The site on this target, a restriction endonuclease from an unclassified Mesorhizobium, posed a mixed chemical problem. A helix ending in basic residues ran into a long loop, where backbone groups open to hydrogen bonding lay beside acidic side chains and small nonpolar ones. The binder, an antibody Fv, had to accommodate all three kinds of chemistry.

Target sequence: MGRLLLLWQDASISTKSIDVSCDLPAAIGLGRATIGCAHVYNQRARGFAATAPLIIGRSMHSSISSHCAGAERVPKAAQAEITQVIAAIDVVAGRGTAPRIRDQFITGLKGRGWSGEVPVSRDSDMTITSMKDGIGLCMQTGNMARMYADLIKLQTLYLDNAITAAVIVLPSQPLALQIGDNIAQATRLERELEIFRKAYHVPTLLIALE

Starting design: VH: EVQLEQSGAELMKPGASVKISCKATGYTLTDYVMEWIKQRPGHSLEWIGEISLAAGETYYNEKVKGKVTFTADASSNTAYMQLSSLTSEDSAVYYCARRDSGFDYWGQGTTLTVSS VL: DIELTQSPATLSVTPGDSVSLSCRASQSVRFNLHWYQQKSHESPRLLIKYVSFLESGIPSRFSGSGSGTDFTLSINSVETEDFGVYFCQQRLPGEATFGGGTKLDIK

A model of the two together, with the target as the first chain:
């Protein structure tokens, strides 16, 4: 019964991935954006406001930040789908509302062809939230510490060549304060990704719920 | 729980049109993309296309351009595929299927026979 | 315009044998490869998604492996209910393609 070590040798030798910088030649070589891993939330996708704004059913807004050329590597069509789904969320933010926000978001993604939960490994219950066309997605509306598990899951899938880029959707700081204590929030993750640049180098688009 | 129930077998003449229905129960039709697949006797599965009610979008295999139209009725939770200008090449079993990663639920199939 | 080539076309085995079914893509599909089983006069049934992840309710004797262009469905100790046709399927943006199928027959 000594077969386990033989099966895992190739996985344990994958240290070459540590040398991979988040400076991706393809994203930079295509020359569209200078958005790097430290981009600040100064871009926003706006939901449609063509219908009259009402006190009930307020549209949720979003803003984006790019890590390791994530804004170039995530197709614009996928970005548009995600922001349209966010804009359609009609939950009024407050304590205890995170499950409803998540449910509407996931339902909207699935209606546009995004998957249900995707296992990270066949031997584990660990999953990411969704995937479409090689883009892995994690939505995090829970405890702040869970953001780091999301990074590790996405990095694992990226090293396994299961995804080519990632999206992380989580509350802005103001929204996080409205929905609970110690909630994952986008500004903190963006700053910490700069610190973790060598450890987490998946091309990633951060989308802040507002 | 989740079921896709398709309309019954059809016997049609060349040049006619037919509309195949696919009623979803156990979930809301707008929450998932609906796929359509053709299988001729002794042949593999052939993707026809898909409809997303949530996005208001349809996509068709180039091979069926102009022959197939997808519609849906959210109030009855039913998707439809219309085939026009039927020929003997359209004789097949037609499936609807829900997409959740792979195609996780399939209808029972609708047999279409086109003969003179 | 991705083609999936399955081999062999037919595989005759005795219950209890272990088998491997091959699916080859004309270009890389990364991990966007799924496997289906179709028994006579039935609809296809999803077995494996994303190369290697078993769908809920699928027996553990089924497994999938591969990446890129070369994929394998393995059945460890074939049972009588496993006979039928097996299809691989890729799903990249704007298309879905099925392989030609491998028929698993009883010897």
């Amino acid at each position: 019964m000594g077969r386990l070590l033989l099966l895992w040798q190739d996985a344990s030798i994958s240290t070459k991935s540590i040398d991979v910088s988040c400076d991706l030649p393809a994203a930079i070589g295509l020359g569209r954006a200078t958005i790097g891993c430290a981009h600040v939330y100064n871009q926003r996708a706006r939901g449609f406001a063509a219908t009259a704004p009402l006190i009930i059913g307020r549209s949720m807004h979003s803003s984006i930040s790019s890590h390791c050329a994530g804004a170039e590597r995530v197709p614009k069509a996928a970005q548009a789908e995600i922001t349209q789904v966010i804009a359609a969320i009609d939950v009024v933010a407050g304590r205890g509302t995170a499950p409803r926000i998540r449910d509407q978001f996931i339902t909207g993604l699935k209606g546009r062809g995004w998957s249900g939960e995707v296992p990270v490994s066949r031997d584990s219950d660990m999953t990411i939230t969704s995937m479409k066309d090689g883009i892995g997605l994690c939505m995090q509306t829970g405890n702040m510490a869970r953001m780091y598990a999301d990074l590790i899951k996405l990095q694992t899938l990226y090293l396994d060549n299961a995804i080519t880029a990632a999206v992380i959707v989580l509350p802005s700081q103001p929204l996080a304060l409205q929905i609970g204590d110690n909630i994952a929030q986008a500004t903190r993750l963006e700053r910490e990704l700069e610190i973790f640049r060598k450890a987490y180098h998946v091309p990633t688009l951060l989308i802040a719920l507002e | 729980e989740v079921q896709l129930e398709q309309s019954g077998a059809e016997l049609m003449k060349p040049g006619a049109s037919v509309k195949i229905s696919c009623k979803a129960t156990g979930y809301t039709l707008t929450d998932y993309v609906m796929e359509w697949i053709k299988q001729r006797p002794g042949h593999s599965l052939e993707w026809i296309g898909e409809i997303s009610l949530a996005a208001g979008e349809t996509y068709y295999n180039e091979k069926v351009k102009g022959k197939v139209t997808f519609t849906a009725d959210a109030s009855s939770n039913t998707a439809y595929m219309q085939l026009s200008s039927l020929t003997s090449e359209d004789s097949a079993v037609y499936y609807c299927a829900r997409r959740d990663s792979g195609f996780d639920y399939w209808g029972q199939g609708t047999t279409l026979t086109v003969s003179s | 315009d991705i083609e999936l080539t399955q081999s062999p076309a037919t595989l005759s085995v005795t219950p209890g044998d272990s088998v491997s079914l091959s699916c080859r893509a004309s270009q890389s599909v990364r991990f966007n490869l799924h496997w289906y089983q179709q028994k006579s006069h039935e609809s296809p049934r999803l077995l494996i998604k994303y190369v290697s992840f078993l769908e809920s309710g699928i027996p553990s004797r089924f497994s999938g492996s591969g990446s890129g262009t070369d994929f394998t469905l393995s059945i460890n100790s074939v049972e009588t209910e496993d006979f039928g046709v097996y299809f691989c399927q890729q799903r990249l943006p704007g298309e879905a393609t099925f392989g030609g199928g491998t028929k698993l027959d009883i010897k």

Every complex described here was modeled, and every binding outcome is a prediction drawn from those models, not a measurement. Residues are numbered sequentially along each chain, without an antibody numbering scheme.

At the start, the heavy chain covered target Thr107 to Gly116, with heavy-chain Asp100 forming a salt bridge to target Lys110. The light chain met target Val118, Pro119, Arg122, Met131 and nearby loops. Each trial was built on and compared with the best design so far, called the parent sequence.

The first trial changed light-chain Ser52 to Phe and Phe53 to Trp, in CDR-L2, where they had touched target Arg122 and Pro119, respectively. Predicted affinity was higher, and both mutations were carried forward. Phe52 lay against target Pro119, Ser121 and Arg122, while Trp53 spanned Glu117 to Pro119. The larger rings probably buried more of the loop, though their separate contributions were unknown.

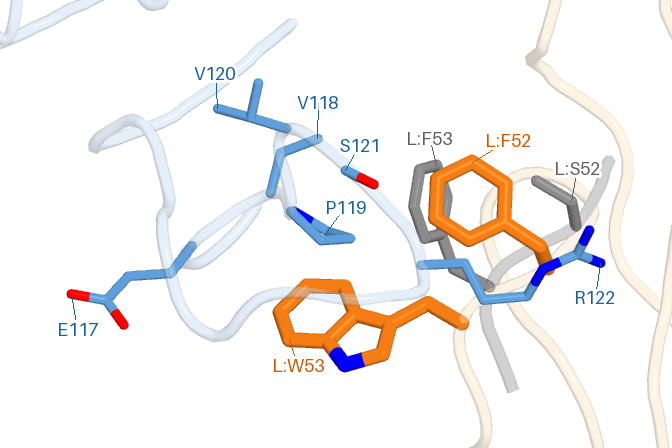
Light-chain Ser52 to Phe and Phe53 to Trp beside target Glu117 to Arg122, with old side chains gray, new ones orange and target residues blue. These views use one predicted model apiece and draw its polar contacts as dashes; only those that persist from model to model count as bonds in the text.

Next came light-chain Phe31 to Pro and Tyr50 to Leu. Phe31 had rested on target Ala162, and Tyr50 on Ser115, Val118 and Met131. The calculation disfavored the pair. Pro31 still reached Ala162, but Leu50 only grazed Val118, and the salt bridge to target Lys110 disappeared. Leucine may have been too short to replace the ring.

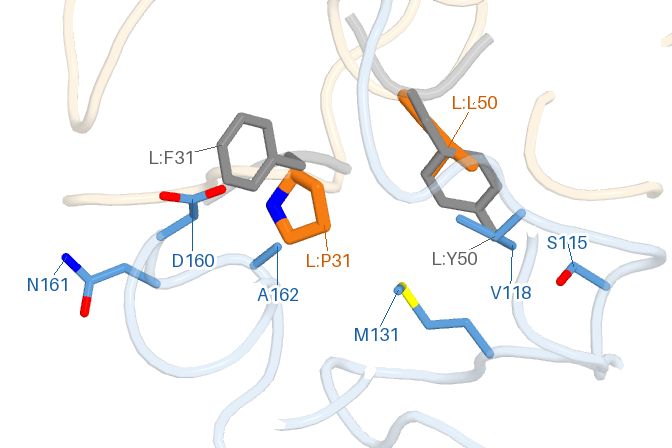
Light-chain Phe31 to Pro and Tyr50 to Leu, with target Ser115, Val118, Met131 and Ala162.

The third trial combined heavy-chain Ala54 to Lys with light-chain Tyr50 to Phe and Phe52 to Lys. Ala54 had touched target Gly111 and hydrogen-bonded through its backbone to Arg112; Tyr50 and Phe52 had covered the target loop. The result was a predicted loss. Phe50 kept its packing, but Lys54 lost the hydrogen bond, and Lys52 left Pro119 while bonding to the backbone of Ser121 and Arg122. Placing lysines beside two target arginines was plausibly unfavorable.

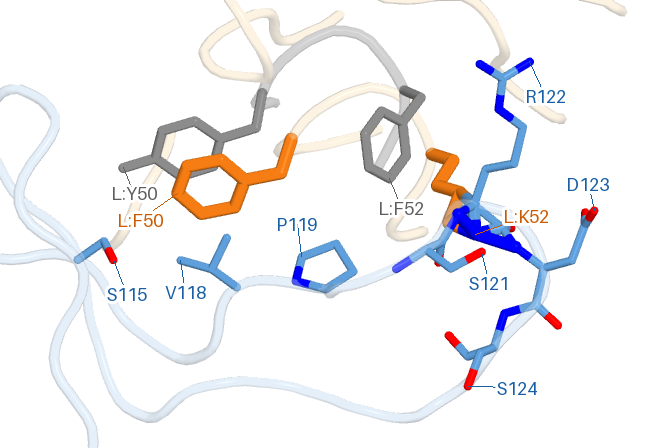
Light-chain Tyr50 to Phe and Phe52 to Lys, with target Ser115, Val118, Pro119 and Arg122.

Heavy-chain Ala54 to Phe was then tried with heavy-chain Arg99 to Val and light-chain Arg30 to Asn. The old residues had contacted target Gly111 and Arg112, Gly113, and Asn161, respectively. Predicted affinity was far lower. Phe54 reached Gly108 but lost the backbone bond to Arg112, the other two made only faint contact, and the Lys110 salt bridge broke. Bulk against the helix may have unsettled the wider interface.

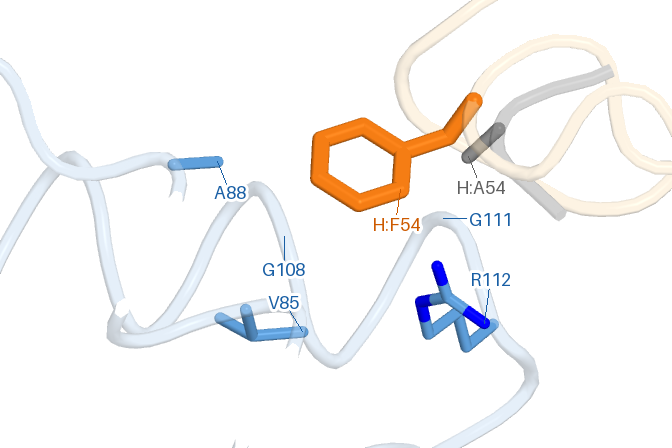
Heavy-chain Ala54 to Phe, with target Gly108, Gly111 and Arg112.

The fifth trial paired heavy-chain Ser101 to Gly with light-chain Tyr50 to Phe. The serine had brushed target Ser115 and Gly116, and the tyrosine had lain on Ser115, Val118 and Met131. The score was essentially unchanged, so the parent sequence stayed. Phe50 preserved all three contacts, suggesting that the ring mattered more than its hydroxyl.

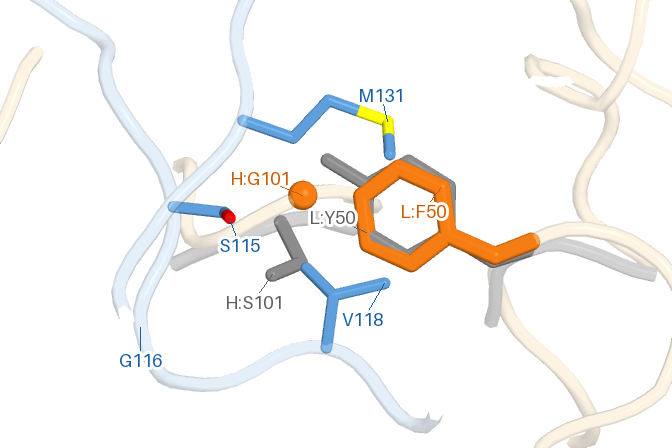
Heavy-chain Ser101 to Gly and light-chain Tyr50 to Phe, with target Ser115, Gly116, Val118 and Met131.

Light-chain Phe31 to Ile and Glu55 to Asp followed. Phe31 had touched target Ala162, while Glu55 had no stable contact. This design was superior by the score and became the parent sequence. Ile31 met both Met131 and Ala162, Asp55 stayed clear of the target, and heavy-chain Ser101 gained a hydrogen bond to the Gly116 backbone. A branched aliphatic side chain may have suited that nonpolar patch, although an indirect effect of Asp55 remained possible.

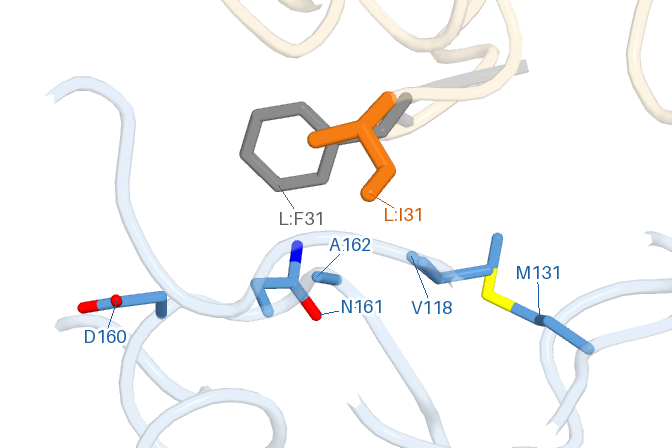
Light-chain Phe31 to Ile, with target Val118, Met131 and Ala162.

The seventh trial introduced heavy-chain Ser101 to Pro, plus light-chain Leu92 to Gly and Pro93 to Ser. Ser101 had bonded to target Gly116; Pro93 and, faintly, Leu92 had touched Asp133. Predicted affinity held about level, and none was retained. Pro101 settled against Ser115 without the hydrogen bond, and both CDR-L3 positions lost contact, so the original interactions apparently contributed little.

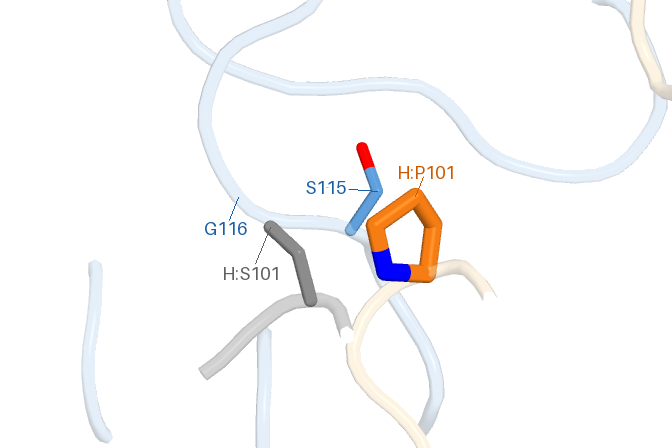
Heavy-chain Ser101 to Pro, with target Ser115 and Gly116.

Heavy-chain Arg99 to Gln was next combined with light-chain Arg91 to Lys and Pro93 to Asn. Arg99 had leaned on target Gly113 and Pro93 on Asp133, while Arg91 had no consistent partner. The calculation favored this set, and all three entered the parent sequence. Gln99 skimmed Gly113 to Ser115, Asn93 grazed Asp133, and Lys91 made no steady contact. Heavy-chain Ser101 added a bond to the Glu117 backbone, but other packing was lost, so the contacts did not clearly explain the predicted gain.

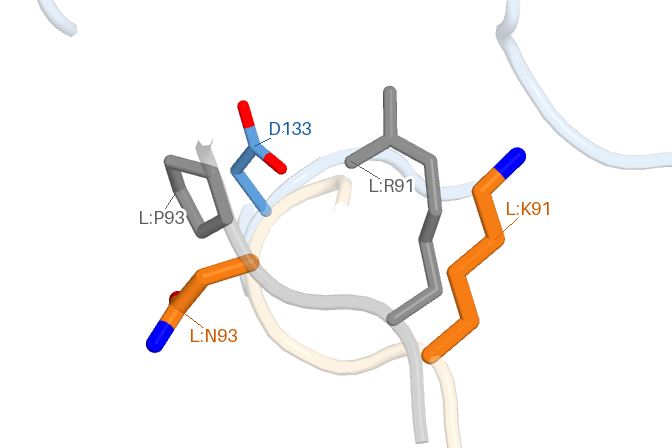
Light-chain Arg91 to Lys and Pro93 to Asn, with target Asp133.

The ninth trial made heavy-chain Asp31 to Pro, light-chain Phe52 to Ile and light-chain Gly94 to Asp. Asp31 had touched target Thr107 and shared a backbone hydrogen bond with Gly111, Phe52 had covered Pro119, Ser121 and Arg122, and Gly94 had brushed Asp133. By the model, this variant was far less likely to bind. No reliable arrangement of the complex emerged, leaving the cause open. Proline could have distorted CDR-H1, or the new aspartate could have repelled Asp133.

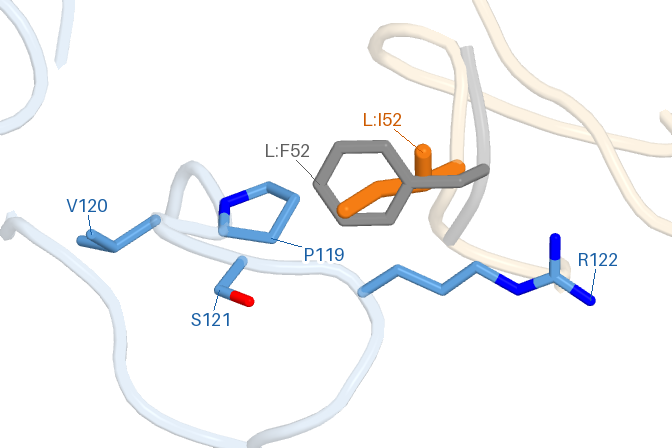
Light-chain Phe52 to Ile, with target Pro119 to Arg122.

Heavy-chain Ala55 to Phe and Ser101 to Tyr came next. Ala55 had contacted target Arg112, and Ser101 had bonded to the Gly116 and Glu117 backbone. A large predicted loss followed. Both rings found broad contact, Phe55 around the helix and Tyr101 along Ser115 to Val118, but the binder shifted. Heavy-chain Ala54 lost its bond to Arg112, and light-chain Tyr50 its bond to Ser115. The rings likely fitted only by displacing existing interactions.

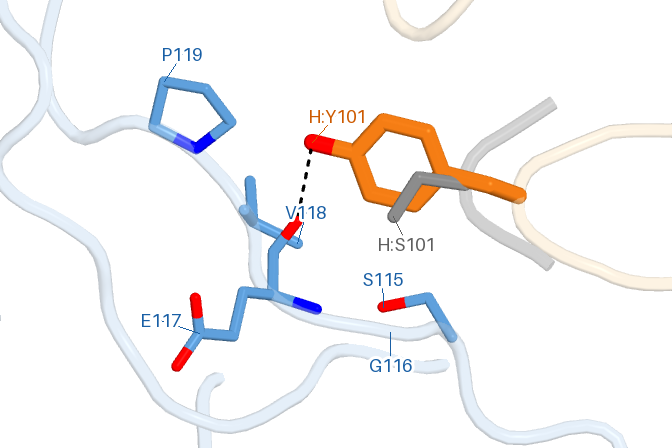
Heavy-chain Ser101 to Tyr, with target Ser115 to Pro119.

The eleventh trial joined heavy-chain Ser101 to Gly with light-chain Phe52 to Tyr, at residues that had engaged target Gly116 and Glu117, and Pro119, Ser121 and Arg122, respectively. The calculation showed no clear preference, and the parent sequence stood. Gly101 gave up both hydrogen bonds, while Tyr52 kept the ring's packing and bonded to the Ser121 backbone. These effects may have been small or offsetting.

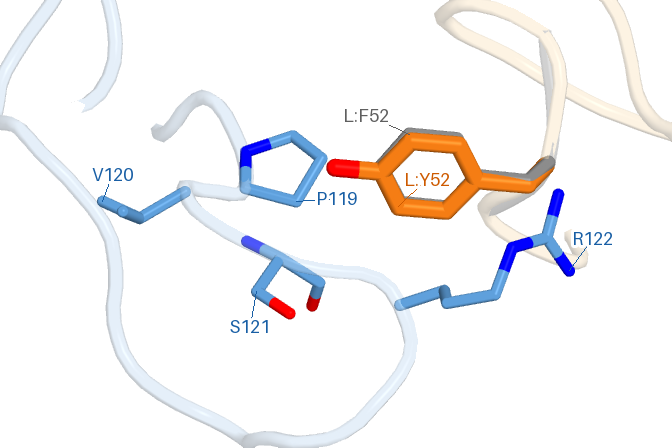
Light-chain Phe52 to Tyr, with the old binder overlaid on the new pose beside target Pro119 to Arg122.

Heavy-chain Asp100 to Glu was tested alongside light-chain Arg30 to Lys and Tyr50 to Ser. Asp100 had held target Lys110 and the Gly116 backbone, Arg30 had touched Ala162, and Tyr50 had bonded to Ser115 while covering Val118, Pro119 and Met131. The variant was inferior by the score. Glu100 kept both interactions and Lys30 still met Ala162, but Ser50 retained only Pro119 and the binder moved. The missing ring seemed the likeliest cause.

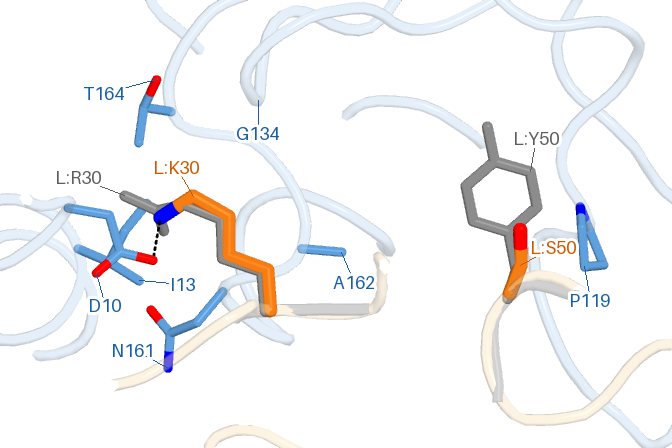
Light-chain Arg30 to Lys and Tyr50 to Ser, with the old binder overlaid on the new pose near target Pro119, Gly134 and Ala162.

The thirteenth trial changed light-chain Phe52 to Asn and Trp53 to Lys. Phe52 had lain over target Pro119, Ser121 and Arg122, and Trp53 over Glu117, Pro119 and Thr127. Predicted affinity fell. Asn52 touched only Arg122, Lys53 touched only Pro119, and light-chain Gly64 lost its backbone bond to Arg122. The polar side chains probably covered the loop too sparsely.

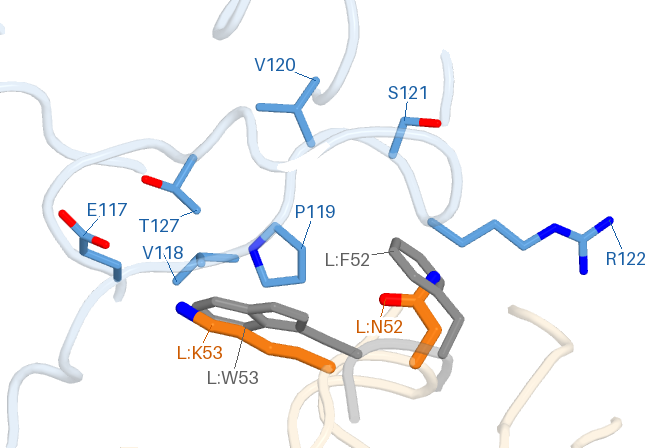
Light-chain Phe52 to Asn and Trp53 to Lys, with target Glu117 to Arg122 and Thr127.

Light-chain Tyr50 to Ser was then paired with light-chain Leu92 to Arg. Tyr50 had engaged target Ser115, Val118, Pro119 and Met131, while Leu92 had grazed Asp133. The calculation strongly disfavored the combination. Ser50 had no lasting contact, and Arg92 merely brushed Asp133 without forming a salt bridge. Removing the ring probably left the nonpolar patch uncovered.

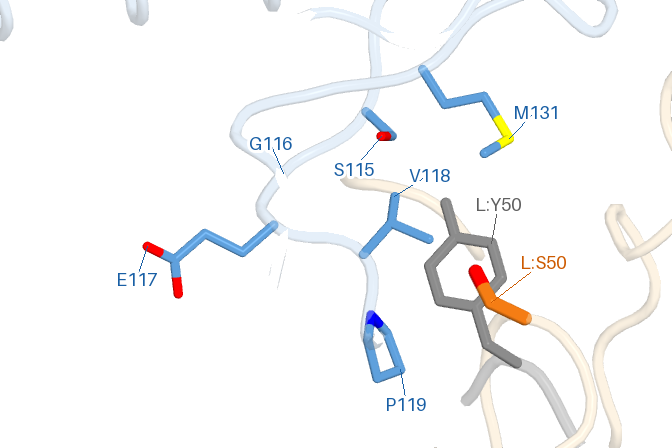
Light-chain Tyr50 to Ser, with target Ser115 to Pro119 and Met131.

The best design was therefore the one from the eighth trial, with a confidently modeled interface and far higher predicted affinity than the start. It carried heavy-chain Arg99 to Gln and light-chain Phe31 to Ile, Ser52 to Phe, Phe53 to Trp, Glu55 to Asp, Arg91 to Lys and Pro93 to Asn.

Final design: VH: EVQLEQSGAELMKPGASVKISCKATGYTLTDYVMEWIKQRPGHSLEWIGEISLAAGETYYNEKVKGKVTFTADASSNTAYMQLSSLTSEDSAVYYCARQDSGFDYWGQGTTLTVSS VL: DIELTQSPATLSVTPGDSVSLSCRASQSVRINLHWYQQKSHESPRLLIKYVFWLDSGIPSRFSGSGSGTDFTLSINSVETEDFGVYFCQQKLNGEATFGGGTKLDIK

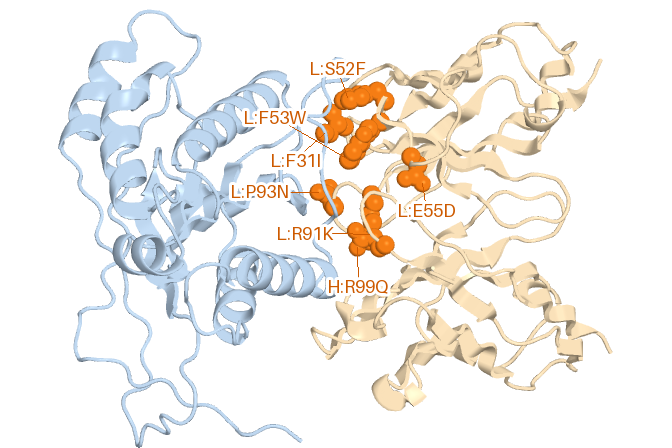
The whole final complex, with the target pale blue, the binder pale orange and side chains that differ from the start as orange spheres.

Although no mutation was tested alone, the predictions favored aromatic residues at light-chain 50, 52 and 53, covering target Glu117 to Arg122 and Met131, with isoleucine at light-chain 31 against Met131 and Ala162. On the heavy chain, the favored designs kept an acid at 100 for target Lys110, Asp31 and Ser52 bonded to the Gly111 backbone, and small residues at 54, 55 and 101. The calculations argued against bulk at those small positions and against replacing the CDR-L2 rings with aliphatic or polar side chains, even when new contacts appeared elsewhere.